Mutating a nanobody against HypA

The surface this nanobody covers on HypA, a hydrogenase maturation factor from Chrysiogenaceae, consists of one face of a helix and an exposed β-strand edge beside it. Structures and binding outcomes alike are computed, and none has been measured. Numbering is sequential along each chain shown and follows no antibody scheme.

Target sequence: MHEFSLIQNLLQQCEYHAEQAGSHKVLAIHVSIGMMAGVEPELFKRAYDTFRQQTVCSDAELEIHWQPLELFCLQCASLTSLHEPRYSCQQCGSTSVRVEKGEDILLMRLEME

Starting nanobody: QVQLVEYGGGSVQAGGYLRLSCVASGSISGIEIMGWYRQAPGKERELVASISTSGIEVYADSVKGRFTISRDNAKNTVYLQMNSLKPEDTAVYYCAARLEDSRIPKYWGQGTQVTVSS

Structure prediction before any mutation:
Amino acid sequence: MHEFSLIQNLLQQCEYHAEQAGSHKVLAIHVSIGMMAGVEPELFKRAYDTFRQQTVCSDAELEIHWQPLELFCLQCASLTSLHEPRYSCQQCGSTSVRVEKGEDILLMRLEME
Amino acid sequence: QVQLVEYGGGSVQAGGYLRLSCVASGSISGIEIMGWYRQAPGKERELVASISTSGIEVYADSVKGRFTISRDNAKNTVYLQMNSLKPEDTAVYYCAARLEDSRIPKYWGQGTQVTVSS
Repeated sequence: MHEFSLIQNLLQQCEYHAEQAGSHKVLAIHVSIGMMAGVEPELFKRAYDTFRQQTVCSDAELEIHWQPLELFCLQCASLTSLHEPRYSCQQCGSTSVRVEKGEDILLMRLEME
Repeated sequence: QVQLVEYGGGSVQAGGYLRLSCVASGSISGIEIMGWYRQAPGKERELVASISTSGIEVYADSVKGRFTISRDNAKNTVYLQMNSLKPEDTAVYYCAARLEDSRIPKYWGQGTQVTVSS
């Protein structure tokens, strides 16, 4: 399942950074999830609860920061922030846009014991 | 060879602030993570905060919400903004750097003293 693979990758990153920090216990995980990243919130949370067991993250709080779609307009240089999958500039209506944020899953921050 | 030089240590009263900086020079292209460790008398050296080249920040629970790490890649400099300082933050603070293939810091600065009086 897509969410299972994402969680396994996330937990591997947490393990790596815990080892680098000399810590065996993560207390909080802050992730940014793009609203257009194709991630189902409840399934992601359930996958986390399943796979965190017996890891350095077994007691860690997962804090999800939902990232709206952010578009840079190549025609008028406006920045648009949207909570829906509309890939057009809100100022001039152009579809010539570059996605700045909203399509990725990024580990942002870890808090450790 | 990488050299790390810390700046910004000193003495402040509780509730005060300090900003540490660490300038890296030498063969720095392989550095993956830079960060700050501290060691109080009679205690083991502990991570305070670190930042990766991709911007992932790690904080010890004891400093979360009070300390902020940041990186200026153009200057090869890492900063630690320390707000709401407590006497428990008194320690020698060391800058450290890890290479891409290393599980432990390869390079260490000389350390800078931070003293927080009540």

The target's helix presents Tyr16, His17, Glu19, Gln20 and Ala21, mainly to the binder's CDR loops. The target's strand, Leu107 to Met112, pairs backbone to backbone with binder Glu57, Tyr59 and Asp61, while binder Lys64 forms a salt bridge with target Glu111. Each step mutates the running best, initially the starting design, and is compared with it.

Step 1. E32M+V58T is predicted to bind far more weakly and is dropped. Binder Glu32 in CDR1 hydrogen-bonds to target Tyr16, and Val58 in CDR2 rests against target His17 and Met112. Methionine is a poor hydrogen-bond partner, and threonine brings a hydroxyl into a largely nonpolar contact. Either could be costly, but the variant has no reliable pose to inspect.

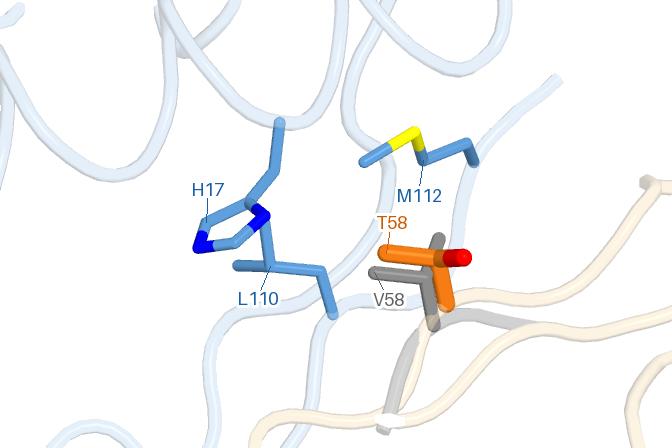
V58T near target His17, Leu110 and Met112, with the old side chain gray, the new one orange and target residues blue. Throughout, dashed lines are the polar contacts of just the one model drawn; a bond that most other predictions lack is treated as absent in the text.

Step 2. E57Q+R103Y is disfavored by the calculation and is not kept. Binder Gln57 preserves the backbone pairing with target Met108 and Leu110 and leans on Arg109. In CDR3, Tyr103 merely rests against target Glu19, where arginine made a salt bridge. Each mutation removes a charge near an oppositely charged target residue, so either may contribute.

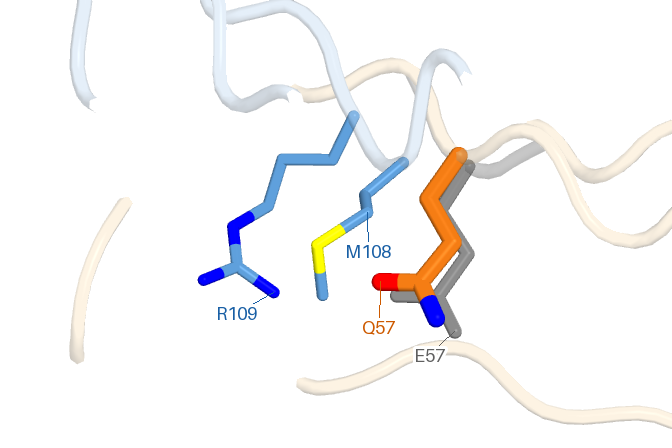
E57Q beside target Met108 and Arg109.

Step 3. V58L is computed to be unfavorable, so valine stays. The leucine retains contact with target His17 and Met112 and also reaches Ala21 and Leu110. Touching more of the target evidently need not help. The space between helix and strand probably fits valine better, and a β-branched residue also suits the binder's own strand.

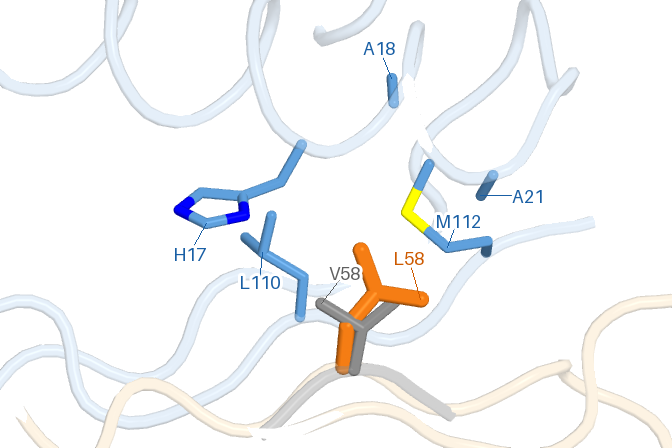
V58L among target His17, Ala18, Ala21, Leu110 and Met112.

Step 4. I56V+E57I is strongly disfavored by the calculation, leaving the starting design in place. In CDR2, Ile56 lies against target His17 and Leu107, and Glu57 pairs with the target strand. Valine trims the first side chain, while isoleucine replaces an acid near target Arg109 with hydrocarbon. No dependable pose emerges, and this step alone cannot separate the effects.

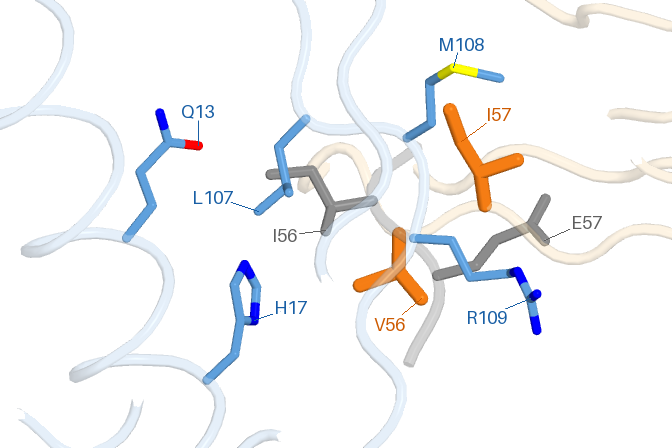
I56V+E57I near target Gln13, His17, Leu107, Met108 and Arg109.

Step 5. I104P is predicted to bind more tightly and becomes the running best. Neither residue at this CDR3 position makes steady contact with the target. Its neighbor Arg103, however, now lies against target Glu19 and hydrogen-bonds to its backbone. Proline restricts the main chain, so it may hold the loop in a useful shape.

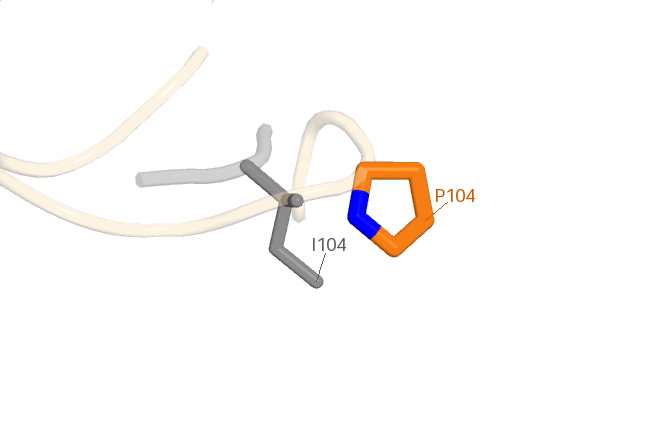
I104P, with no target residue close enough to be drawn.

Step 6. E32D leaves predicted binding about the same, and glutamate is retained. The shorter binder aspartate still hydrogen-bonds to target Tyr16 but no longer lies against it, and binder Arg103 loses its bond to the backbone of target Glu19. A carboxylate of either length seems adequate for the tyrosine.

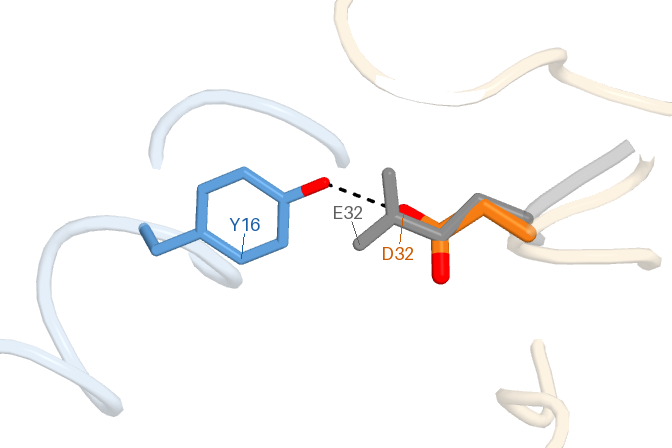
E32D beside target Tyr16.

Step 7. The calculation favors I56V+R98K, and both mutations are carried forward. Binder Val56 covers target His17 and Leu107 as isoleucine did. In CDR3, Lys98 still touches and hydrogen-bonds to target Gln20, though arginine's bond to its backbone is gone, and binder Glu32 stops resting on target Tyr16. These contacts do not explain the gain. Since valine is acceptable here, suspicion for step 4 shifts toward E57I.

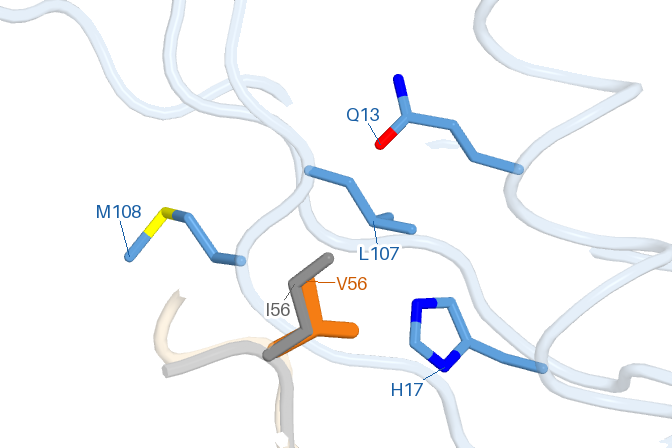
I56V near target Gln13, His17, Leu107 and Met108.

Step 8. V56F+Y59S is computed to be highly unfavorable and is discarded. Binder Phe56 spreads beyond target His17 and Leu107 onto Met108, Arg109 and Leu110. Ser59 keeps the backbone bonds to target Leu110 and Met112 but loses tyrosine's contact with Arg109. Binder Ile33 and Lys98 also stop packing against target Gln20. Crowding at 56 and a missing ring at 59 are both plausible causes.

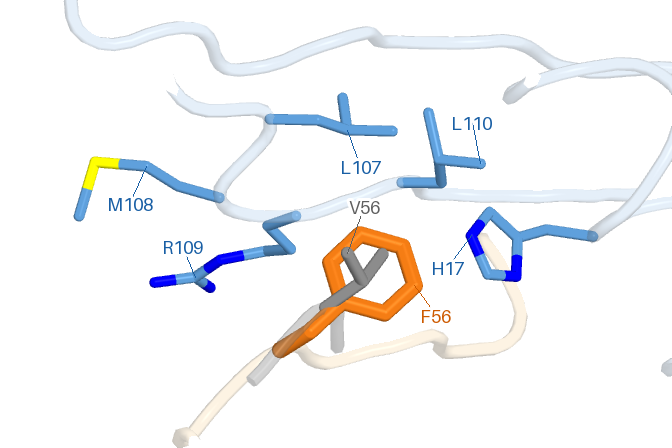
V56F among target His17, Leu107, Met108, Arg109 and Leu110.

Step 9. With E57R+K98N, the nanobody is predicted to bind much more weakly, and neither mutation is kept. Binder Glu57 lies against target Arg109 in the running best, so arginine would bring like charges together. Asparagine at 98 may be too short to reach target Gln20 as lysine does. Both are inferences, since the variant cannot be placed with confidence.

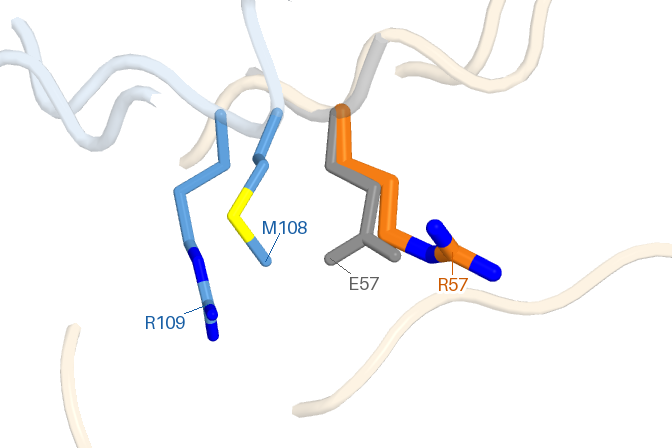
E57R, laid onto the earlier design's pose, beside target Met108 and Arg109.

Step 10. I28T is computed to be essentially neutral and is not adopted. This CDR1 position has no lasting contact with the target as either isoleucine or threonine, which probably explains why added polarity matters so little.

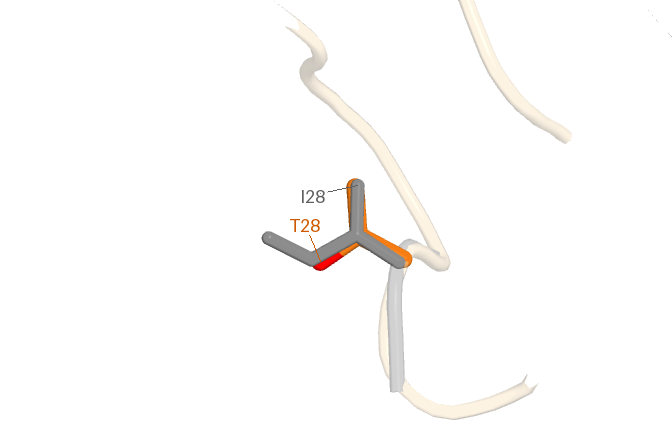
I28T, with no target residue near enough to show.

Step 11. E57Y+S102I is heavily disfavored by the calculation and is set aside, with no trustworthy pose. Binder Ser102 in CDR3 only grazes target Gln20, whereas Glu57 sits on the paired strand beside target Arg109. Losing that acid again is the more obvious suspect, although a bulky isoleucine at 102 could also interfere.

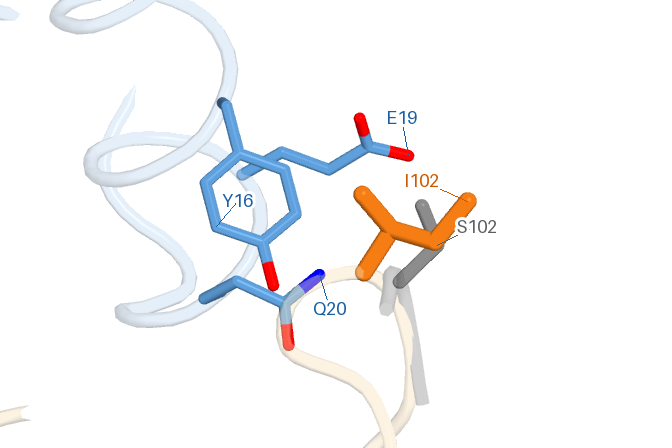
S102I, laid onto the earlier design's pose, near target Tyr16, Glu19 and Gln20.

Step 12. S102D+R103L makes no appreciable difference to predicted binding, so the running best stands. By now binder Arg103, like Ser102, only brushes target Gln20. Asp102 does the same, and Leu103 skims target Glu19 and Gln20. This part of CDR3 appears peripheral, and its arginine dispensable in this background.

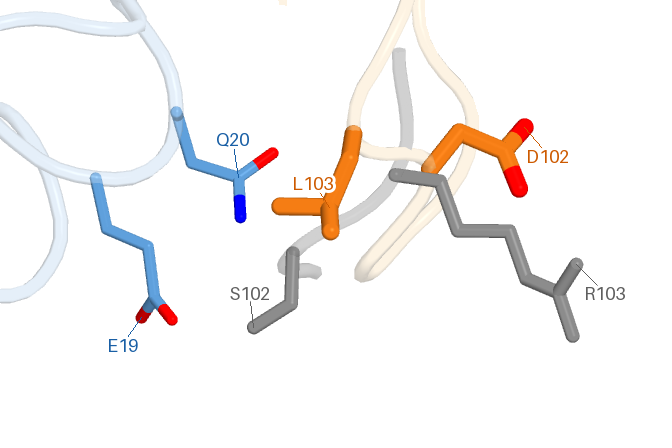
S102D+R103L near target Glu19 and Gln20.

Step 13. V56L+R103N is predicted to bind more weakly and is dropped. Binder Asn103 gains a hydrogen bond to the backbone of target Glu19. Leu56, like phenylalanine earlier, extends onto target Met108, Arg109 and Leu110, and binder Glu57 loses its contact with Arg109. Given the tolerance at 103 in step 12, leucine disturbing the paired strands is the likelier explanation, though it is not isolated.

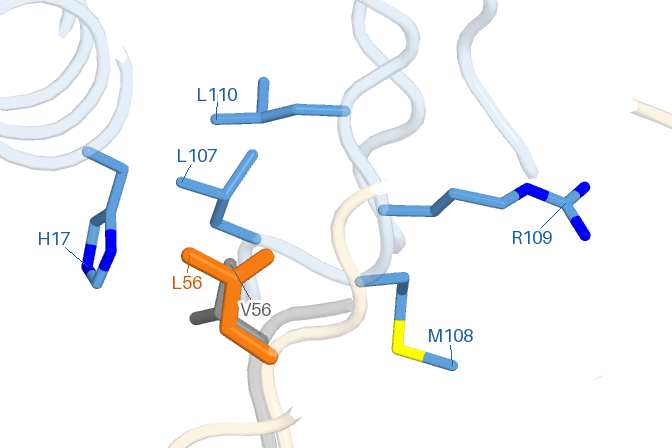
V56L against target His17, Leu107, Met108, Arg109 and Leu110.

Step 14. Y59W+P105A is computed to be favorable and becomes the running best. Binder Trp59 keeps the backbone bonds to target Leu110 and Met112 and offers a broader ring to Arg109. Ala105 in CDR3 makes no steady contact, nor did proline. Elsewhere, binder Tyr37 and Lys106 gain hydrogen bonds to the backbone of target Gln20, and Glu32 settles back onto target Tyr16. The larger ring, a freer loop or both could be responsible.

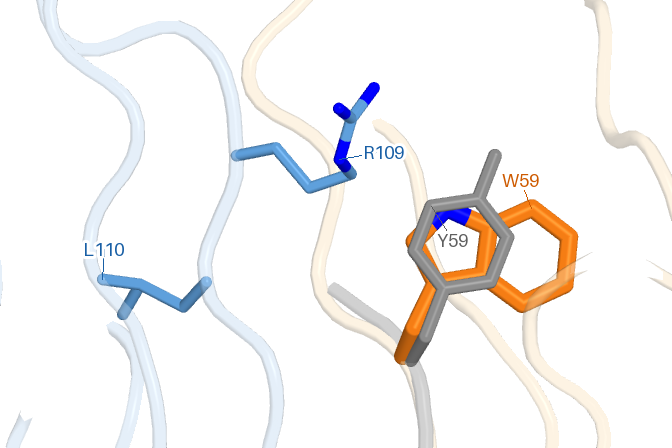
Y59W beside target Arg109 and Leu110.

Step 15. For I33Q+V56H the prediction is far weaker binding, and the running best is unchanged. Binder Ile33 in CDR1 rests on target Gln20, and Val56 on target His17 and Leu107. Both nonpolar side chains become polar ones that would be costlier to bury, but without a credible pose the cause remains uncertain.

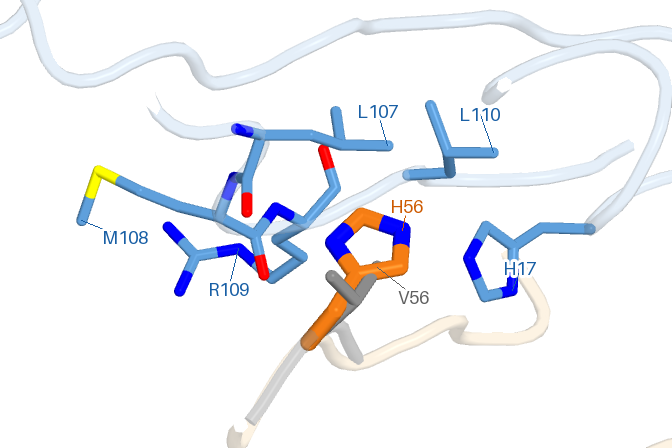
V56H, laid onto the earlier design's pose, near target His17, Leu107, Met108, Arg109 and Leu110.

Step 16. The calculation disfavors S52G+K106E, which is not kept. Glycine removes the faint contact between binder Ser52 in CDR2 and target His17. Glutamate cannot donate the hydrogen bond that Lys106 in CDR3 gives the backbone of target Gln20, and it makes no steady contact. Binder Lys98 picks up a bond to that backbone, apparently without compensating. A more flexible CDR2 may also contribute.

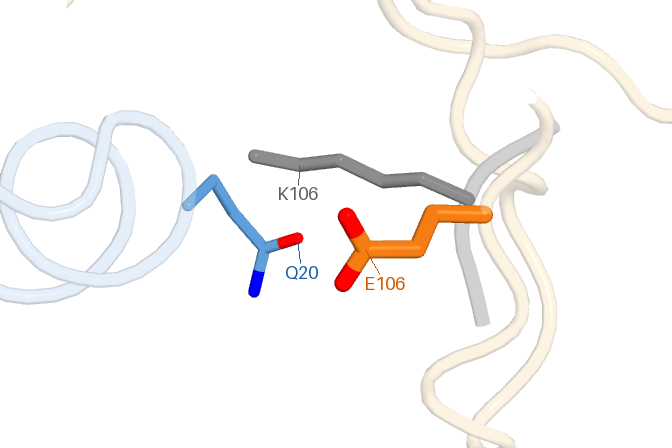
K106E near target Gln20.

Step 17. G55K+V56Q is computed to be very unfavorable and is discarded. Binder Lys55 in CDR2 only grazes target Met108, as glycine did. Gln56 hydrogen-bonds to target Gln13 and His17 and still touches Leu107, while binder Ile33 and Trp59 gain contacts with target Tyr16 and Glu111, respectively. The added contacts do not explain the loss. Burying an amide may be costly, or the CDR2 turn may need glycine's backbone freedom.

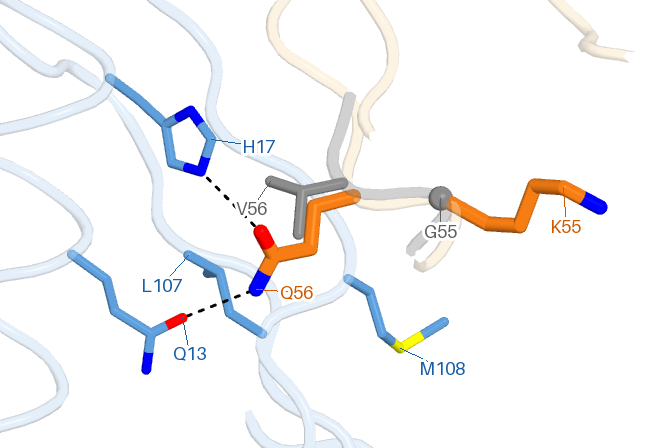
G55K+V56Q near target Gln13, His17, Leu107 and Met108.

Step 18. E32G+I33L is predicted to bind much more weakly and is not adopted. Binder Leu33 still rests on target Gln20, but Gly32 gives up both the hydrogen bond and the packing with target Tyr16. Binder Tyr37 also loses its bond to the backbone of target Gln20. The missing carboxylate fits steps 1 and 6, although leucine may share the blame.

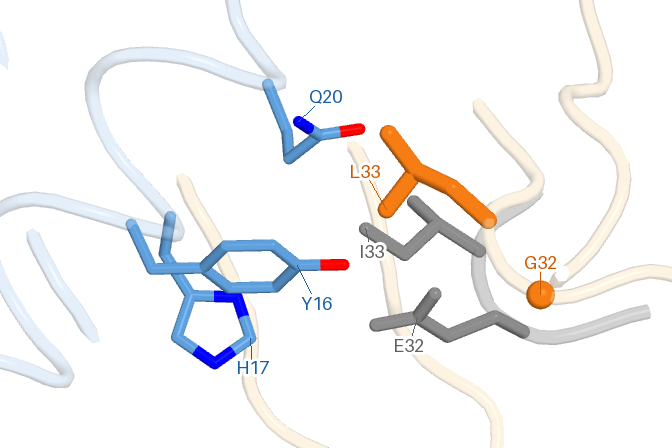
E32G+I33L beside target Tyr16, His17 and Gln20.

The overall best is the design from step 14, carrying I56V+Y59W+R98K+I104P+P105A. It is predicted to bind far more tightly than the starting nanobody, and its interface is modelled with confidence.

Final nanobody: QVQLVEYGGGSVQAGGYLRLSCVASGSISGIEIMGWYRQAPGKERELVASISTSGVEVWADSVKGRFTISRDNAKNTVYLQMNSLKPEDTAVYYCAAKLEDSRPAKYWGQGTQVTVSS

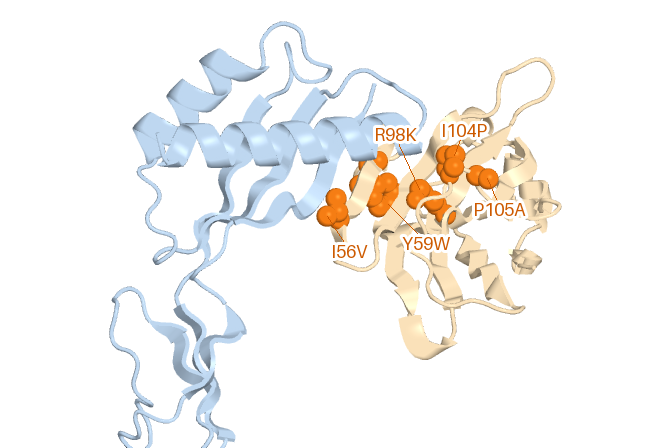
The whole final complex, with the target pale blue, the binder pale orange and side chains that differ from the start as orange spheres.

Along the target's strand, the predictions favor a binder that pairs its backbone at 57, 59 and 61 with target Met108, Leu110 and Met112. They favor compact, β-branched, nonpolar side chains at binder 56 and 58, with glutamate at 57 and an aromatic ring at 59 beside target Arg109. The framework contacts of binder Leu47 with target Ala21, Asp61 with Leu27 and Lys64 with Glu111 persist but are never tested by mutation.

Along the helix, the predictions favor an acid at binder 32 for target Tyr16. Around target Gln20 they favor isoleucine at 33, a long basic side chain at 98, and hydrogen-bond donors such as Tyr37 and Lys106 for its backbone. Proline at binder 104 appears to help indirectly, while 28, 102 and 103 tolerate some change.

The changes to avoid, by these calculations, are leucine at 58, bulkier or polar residues at 56, loss of the acid at 32 or 57, and charge reversal at 106. Only the first is tested alone, so the rest are inferred from paired mutations. Throughout, fit appears to matter more than how much of the target a side chain touches.